# Tuning a minibinder against a DUF4258 domain

A tyrosine sat on one strand of the target site, among hydrophobic side chains flanked by charged ones. The target was a DUF4258 domain-containing protein from Candidatus Giovannonibacteria, and the binder was a helical miniprotein of 83 residues.

Target sequence: MDYELTRHAKERMTERRISEKLLESAILHPNKLLYDEKDKIMFKKLYAGDKRLLIVVAERAKNNLKIITIIDTSKPEEYL

Starting binder: QRRRRRRRRRRAAILVLQIFLQYRRARRRGRGGITEVLRPYRPQLRRFSPRILIDLLETYARAVGDEEMRRFAREMKAALRAQ

Modelled complex:
Amino acid sequence: MDYELTRHAKERMTERRISEKLLESAILHPNKLLYDEKDKIMFKKLYAGDKRLLIVVAERAKNNLKIITIIDTSKPEEYL
Amino acid sequence: QRRRRRRRRRRAAILVLQIFLQYRRARRRGRGGITEVLRPYRPQLRRFSPRILIDLLETYARAVGDEEMRRFAREMKAALRAQ
Repeated sequence: MDYELTRHAKERMTERRISEKLLESAILHPNKLLYDEKDKIMFKKLYAGDKRLLIVVAERAKNNLKIITIIDTSKPEEYL
Repeated sequence: QRRRRRRRRRRAAILVLQIFLQYRRARRRGRGGITEVLRPYRPQLRRFSPRILIDLLETYARAVGDEEMRRFAREMKAALRAQ
């Protein structure tokens, strides 16, 4: 099984010009990972010379990850 | 071949993440060790290189801040190199 993006997540990636390669990097090589009791997961990945932070919001499904949205910020210290 | 290799690593990551989060939940509740959590996943785990699985475990342990599991992963990685 693999991960899948919601329509909203795809639209956010296009809007913020986030490549699928960068999304995959955040999932495979996160700098920080947070999760809660409801299977909500946040993958946090520094990029662009550590000047920007991508936050990938996902839910763990049975055999899959569902990518709900992404957040892209130029203030990584505030959100790591 | 390269695209297939990336897809395989992605599938391994989802499996490792699932197991790791289940293990941390079990540990918080004072239950069982890693062996019991791994048991239902053994058929799936055999499909992947141990090196790939251990690298991913170390990555997620580091990202979460689980120093005990991070050290365990590094010890397992060292044991693989000695073989």

Structures and outcomes alike came from computer prediction, not from experiment.

At the start, the binder's helix 1 ran from the target's acidic D2 and E24, past F43 and L65, to I41 and that tyrosine, Y35. Helix 3 covered the target's P30 and L33. Each round mutated the best design so far, the incumbent, and was compared with it.

## The strand face and the hydrophobic middle

Round 1 made V64A, and with it the binder may well bind more avidly, according to the prediction. The valine, in helix 3, had rested against the target's L33 and Y35, whereas alanine touched only L33. Meanwhile, the binder's R11 gained a salt bridge to target D2, and its Q18 reached target M1 and the A61 backbone. A smaller side chain may have let the whole binder settle more comfortably. V64A was carried forward.

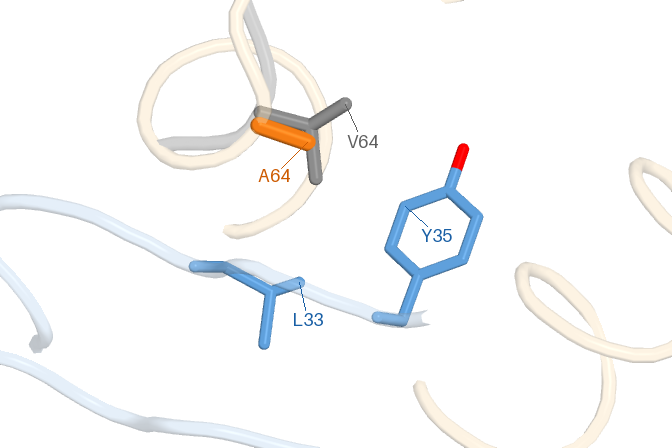
V64A beside target L33 and Y35, with the old side chain gray, the new one orange and target residues blue. Dashes in these pictures mark polar contacts in a single prediction; the description keeps to bonds found in a majority of the models.

In round 2, R25Y with A64M made for a far worse predicted binder. Tyrosine removed a positive charge from near the target's R60 but found no lasting partner. Methionine reached target Y35 as valine had, and the bridge from binder R11 to target D2 disappeared. Renewed bulk at 64 was a plausible cause, though the pairing left the blame unsettled. Neither mutation was kept.

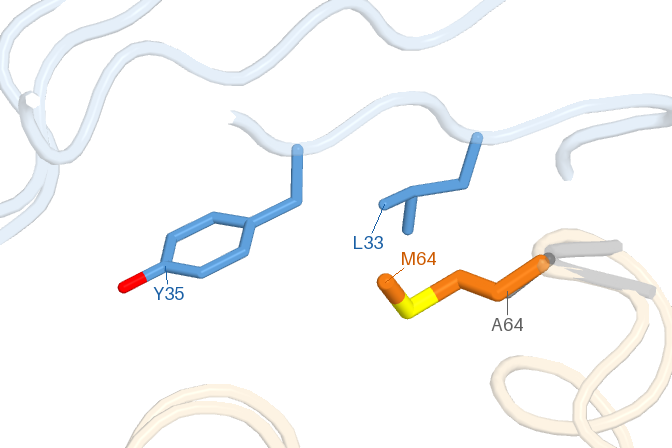
A64M beside target L33 and Y35.

Engineered into the incumbent in round 3, I14N and F20Y greatly loosened modelled binding. The isoleucine, in helix 1, had nestled among the target's M1, D2, Y3 and L65. Asparagine kept only D2 of these, while hydrogen bonding to target R60 and the N63 backbone. At 20, tyrosine lost phenylalanine's contact with target Y35. The new polar bonds apparently could not replace the hydrophobic packing, but the two mutations were not tested separately. Both were dropped.

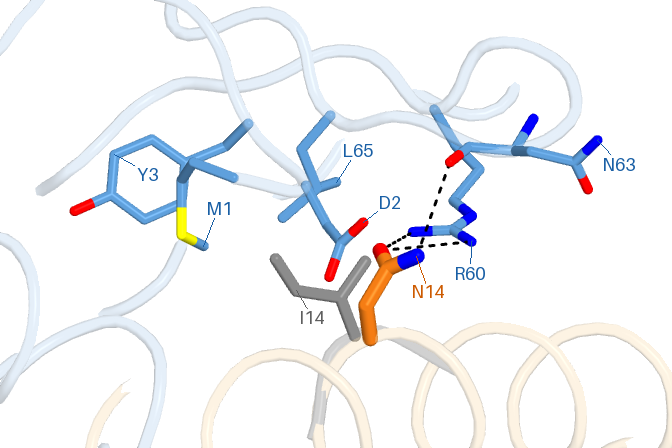
I14N among target M1, D2, Y3, R60, N63 and L65.

Round 4 tried R9N, and the computed verdict was neutral. The arginine had only grazed the target's L28 and H29, and asparagine still grazed L28. With so little contact, this helix 1 position seemed to have little to lose. The incumbent stayed.

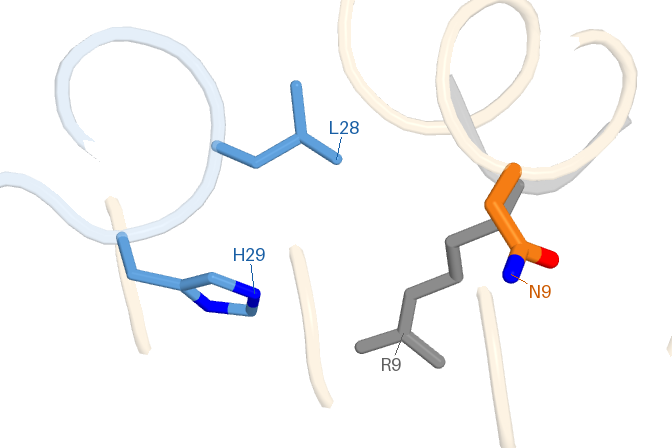
R9N near target L28 and H29.

With A64I in place in round 5, predicted binding was weaker than for the incumbent. Isoleucine touched both L33 and Y35 of the target, while in helix 1 the binder's A13, L17 and L21 lost their contacts with target L28, L65 and Y35, respectively. Alanine had now beaten valine and isoleucine in single mutations, which suggested that bulk here disturbed the fit elsewhere. A64 remained.

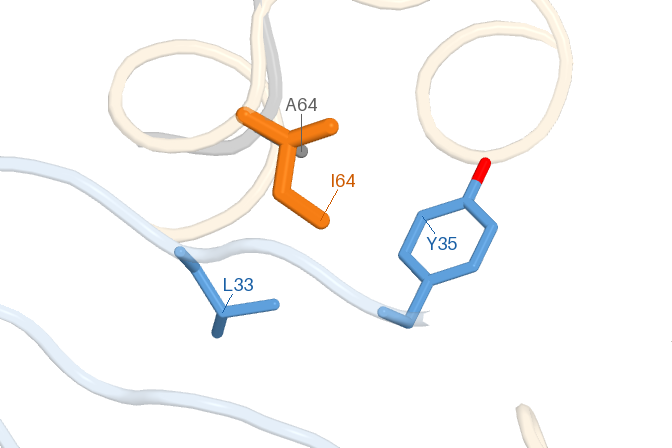
A64I beside target L33 and Y35.

## The start of helix 1 and the acidic patch

Round 6 introduced R10P, with which the binder was expected to bind far less avidly. The arginine had formed salt bridges with both D2 and E24 of the target and leaned against Y3. Proline merely brushed target D2 and L28, and the binder's R6 also lost its bridge to E24. Proline has neither a charge nor the backbone NH that a helix uses for hydrogen bonding, so both lacks may have counted. It was rejected.

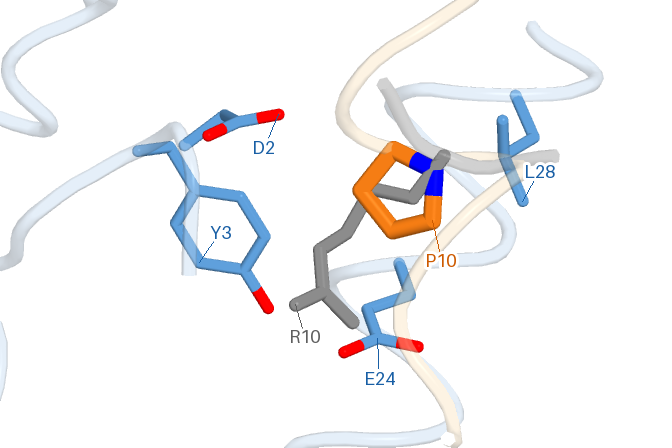
R10P with target D2, Y3, E24 and L28.

In round 7, R11E made for an essentially unchanged binder in the prediction. Glutamate gave up the arginine's salt bridge to target D2 and only skimmed M1. Even charge reversal was tolerated, so this bridge probably contributed little. The incumbent kept R11.

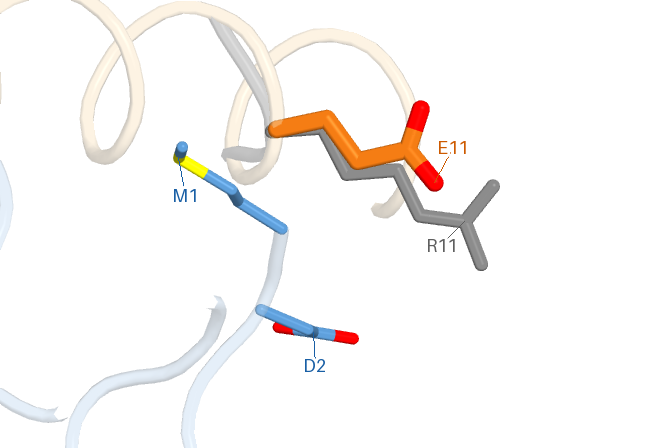
R11E near target M1 and D2.

Built into the incumbent in round 8, A13E sharply loosened predicted binding. The alanine had lain against the target's L28. With glutamate, the complex could not be modelled with confidence, so no new contacts could be read. A larger, charged group may simply not have fitted beside that leucine. It was discarded.

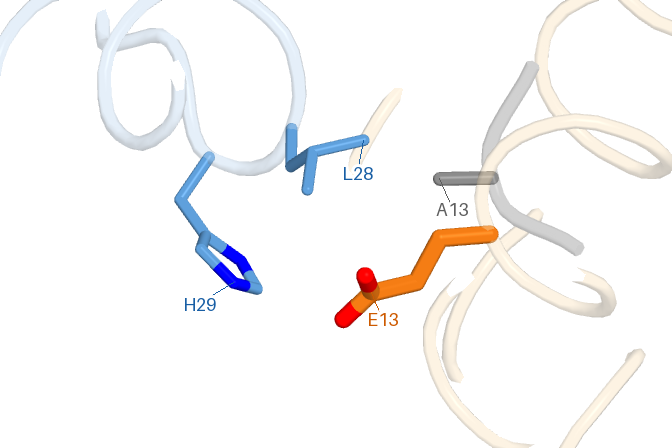
A13E near target L28 and H29.

Round 9 tested R10K, and the computed verdict was a large loss. Lysine still lay along the target's D2, Y3 and E24 but formed neither salt bridge, and several hydrophobic contacts along helix 1 vanished. Positive charge alone was not enough. Arginine's broad guanidinium group can engage two carboxylates at once, and losing that ability would fit both the lysine and proline results. R10 stayed.

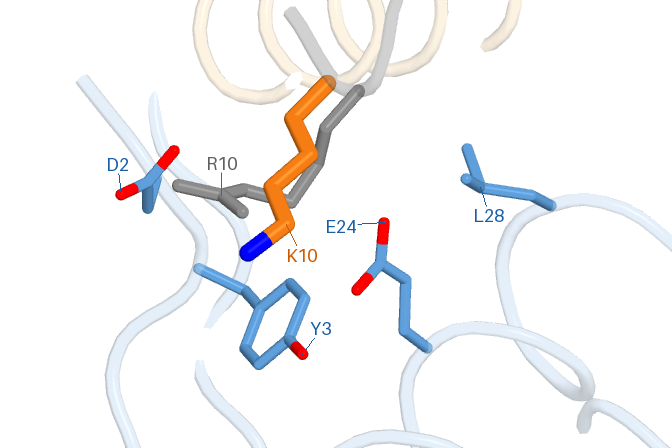
R10K with target D2, Y3, E24 and L28.

## The flanks of helix 1

With R25E in round 10, modelled binding was about the same as for the incumbent. An arginine uncomfortably near the target's R60 became a glutamate that formed a salt bridge with it. However, the binder's F20 slipped off target Y35, and its Q18 lost a hydrogen bond to the target's N64 backbone. These losses may have offset the better charge match, or an exposed bridge may have been worth little. The mutation was not adopted.

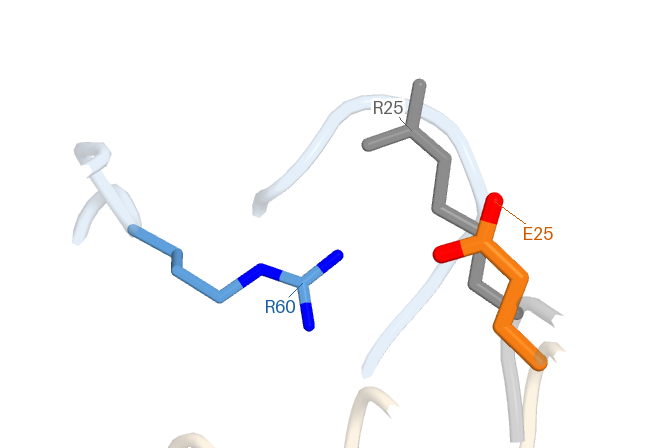
R25E beside target R60.

Round 11 made R24N, with which the binder was predicted to bind much as before. Both arginine and asparagine rested against the target's Y35, so that contact appeared to need neither length nor charge. The incumbent was retained.

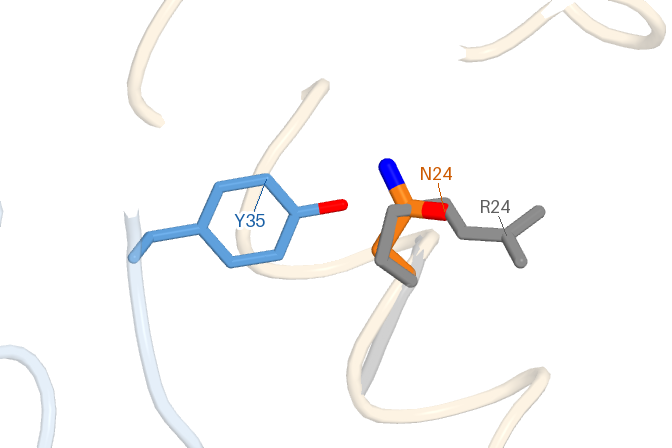
R24N beside target Y35.

In round 12, R11Q made for a binder with much the same predicted affinity. Like glutamate, glutamine lost the bridge to target D2 and made only glancing contact with M1. Positive, negative and neutral side chains had now fared alike here, in contrast to the demanding position 10 next door. R11 again stayed.

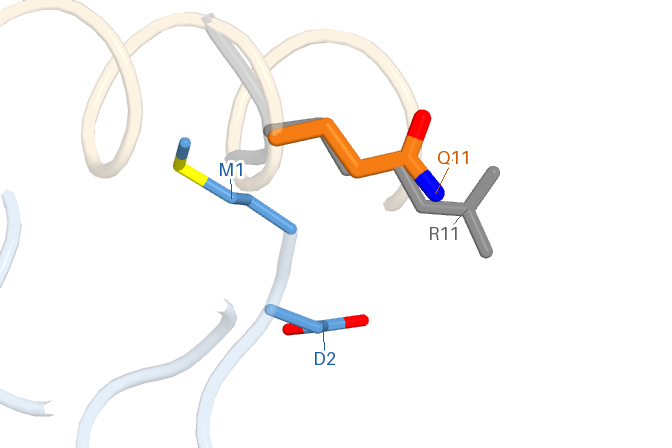
R11Q near target M1 and D2.

## The target's loop and the surrounding core

Introduced in round 13, Q18F tightened predicted binding. The glutamine, in helix 1, had touched the target's M1 and R60 and hydrogen bonded to R60 and the backbones of A61 and N64. Phenylalanine gave up those bonds and spread against M1, R60, N63, N64 and L65. A broad ring probably covered this loop better than a flexible amide, whose hydrogen bonds compete with water. The binder's R29 also gained a salt bridge to target E37. Q18F joined V64A in the incumbent.

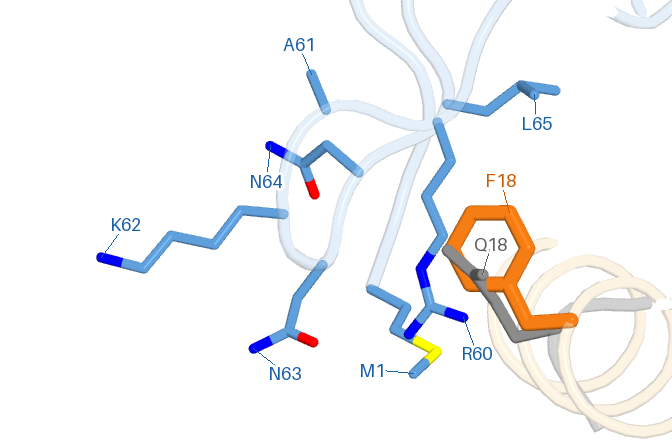
Q18F among target M1, R60, A61, K62, N63, N64 and L65.

Round 14 combined A13Q and R28Y, and the predicted verdict was a large loss. Glutamine kept alanine's contact with the target's L28 and added a hydrogen bond to its backbone. Tyrosine lost the arginine's salt bridge to target E37 without finding another partner, and the binder's R29 lost its bridge too. Crowding at 13 would agree with A13E, but the missing bridges could equally have been responsible. The pair was dropped.

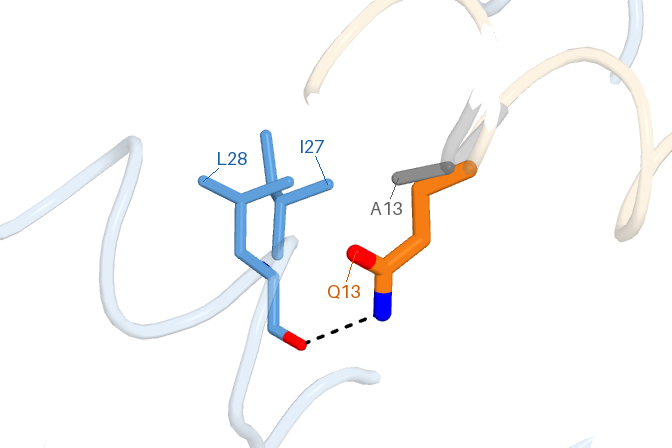
A13Q beside target I27 and L28.

With L21E in round 15, computed binding was far weaker than for the incumbent. The leucine had sat against the target's Y35 and I41. Glutamate kept Y35 and bridged to target R60, but it lost I41 and brought negative charge close to D39. The new bridge apparently could not pay for a carboxylate in a hydrophobic spot with an acidic neighbour. L21 remained.

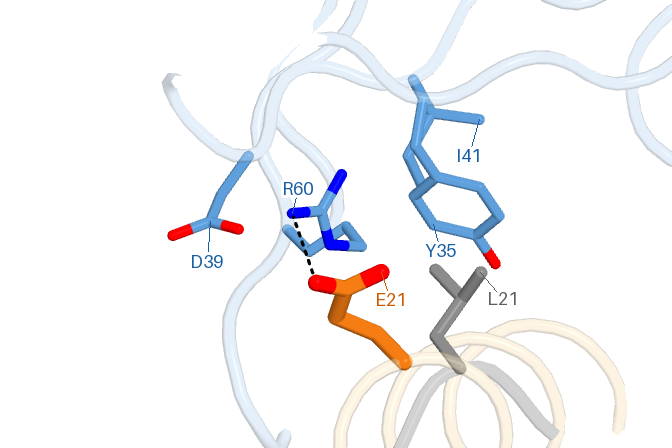
L21E among target Y35, D39, I41 and R60.

## Helix 3 and the following loop

Round 16 paired Y60H with D66A, and by the prediction the binder may well bind more avidly. Histidine preserved tyrosine's hydrogen bond to the target's I27 backbone and its contacts with P30 and L33. In the binder's loop, aspartate had made no consistent contact, whereas alanine settled against target Y35. Further away, the binder's R7 gained a salt bridge to target E20. Shedding a charge may have let the loop approach the tyrosine, but neither mutation could be credited alone. Both were kept.

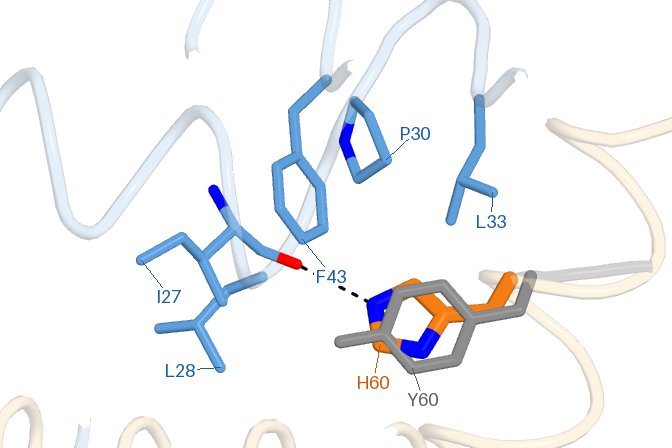
Y60H with target I27, L28, P30, L33 and F43.

## What the target asks of a binder

The best design carried Q18F, Y60H, V64A and D66A. It was predicted to bind far better than the starting design, with a confidently modelled interface.

Final binder: QRRRRRRRRRRAAILVLFIFLQYRRARRRGRGGITEVLRPYRPQLRRFSPRILIDLLETHARAAGAEEMRRFAREMKAALRAQ

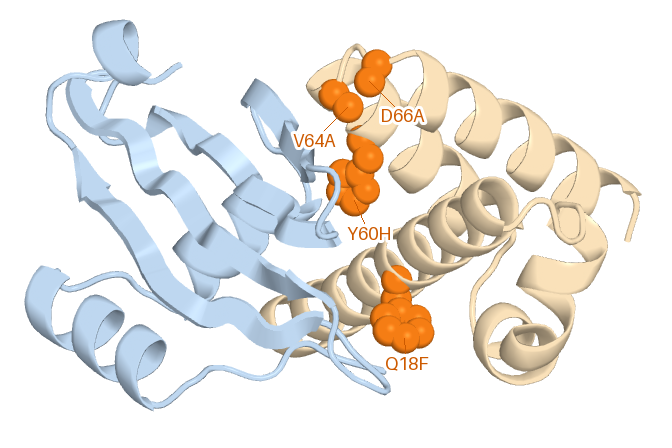
The final complex, with the target pale blue, the binder pale orange and side chains that differ from the start as orange spheres.

The predictions favored arginine at binder position 10, spanning the target's D2 and E24, followed by a hydrophobic stripe along helix 1. That meant leucine at 21 near target I41, phenylalanine at 18 against the loop after target R60, and probably isoleucine at 14 by target Y3 and L65. Around the target's P30, L33 and Y35, they favored a small alanine at binder position 64 and, as a pair, histidine at 60 with alanine at 66.

They disfavored lysine or proline at binder position 10, glutamate at 13 or 21, and branched bulk at 64, and alanine remained the safest choice at 13. Positions 9, 11, 24 and 25 tolerated the single polar substitutions tried, without gain. On this target, the predictions tended to favor a close hydrophobic fit and one well-placed arginine over extra hydrogen bonds or salt bridges.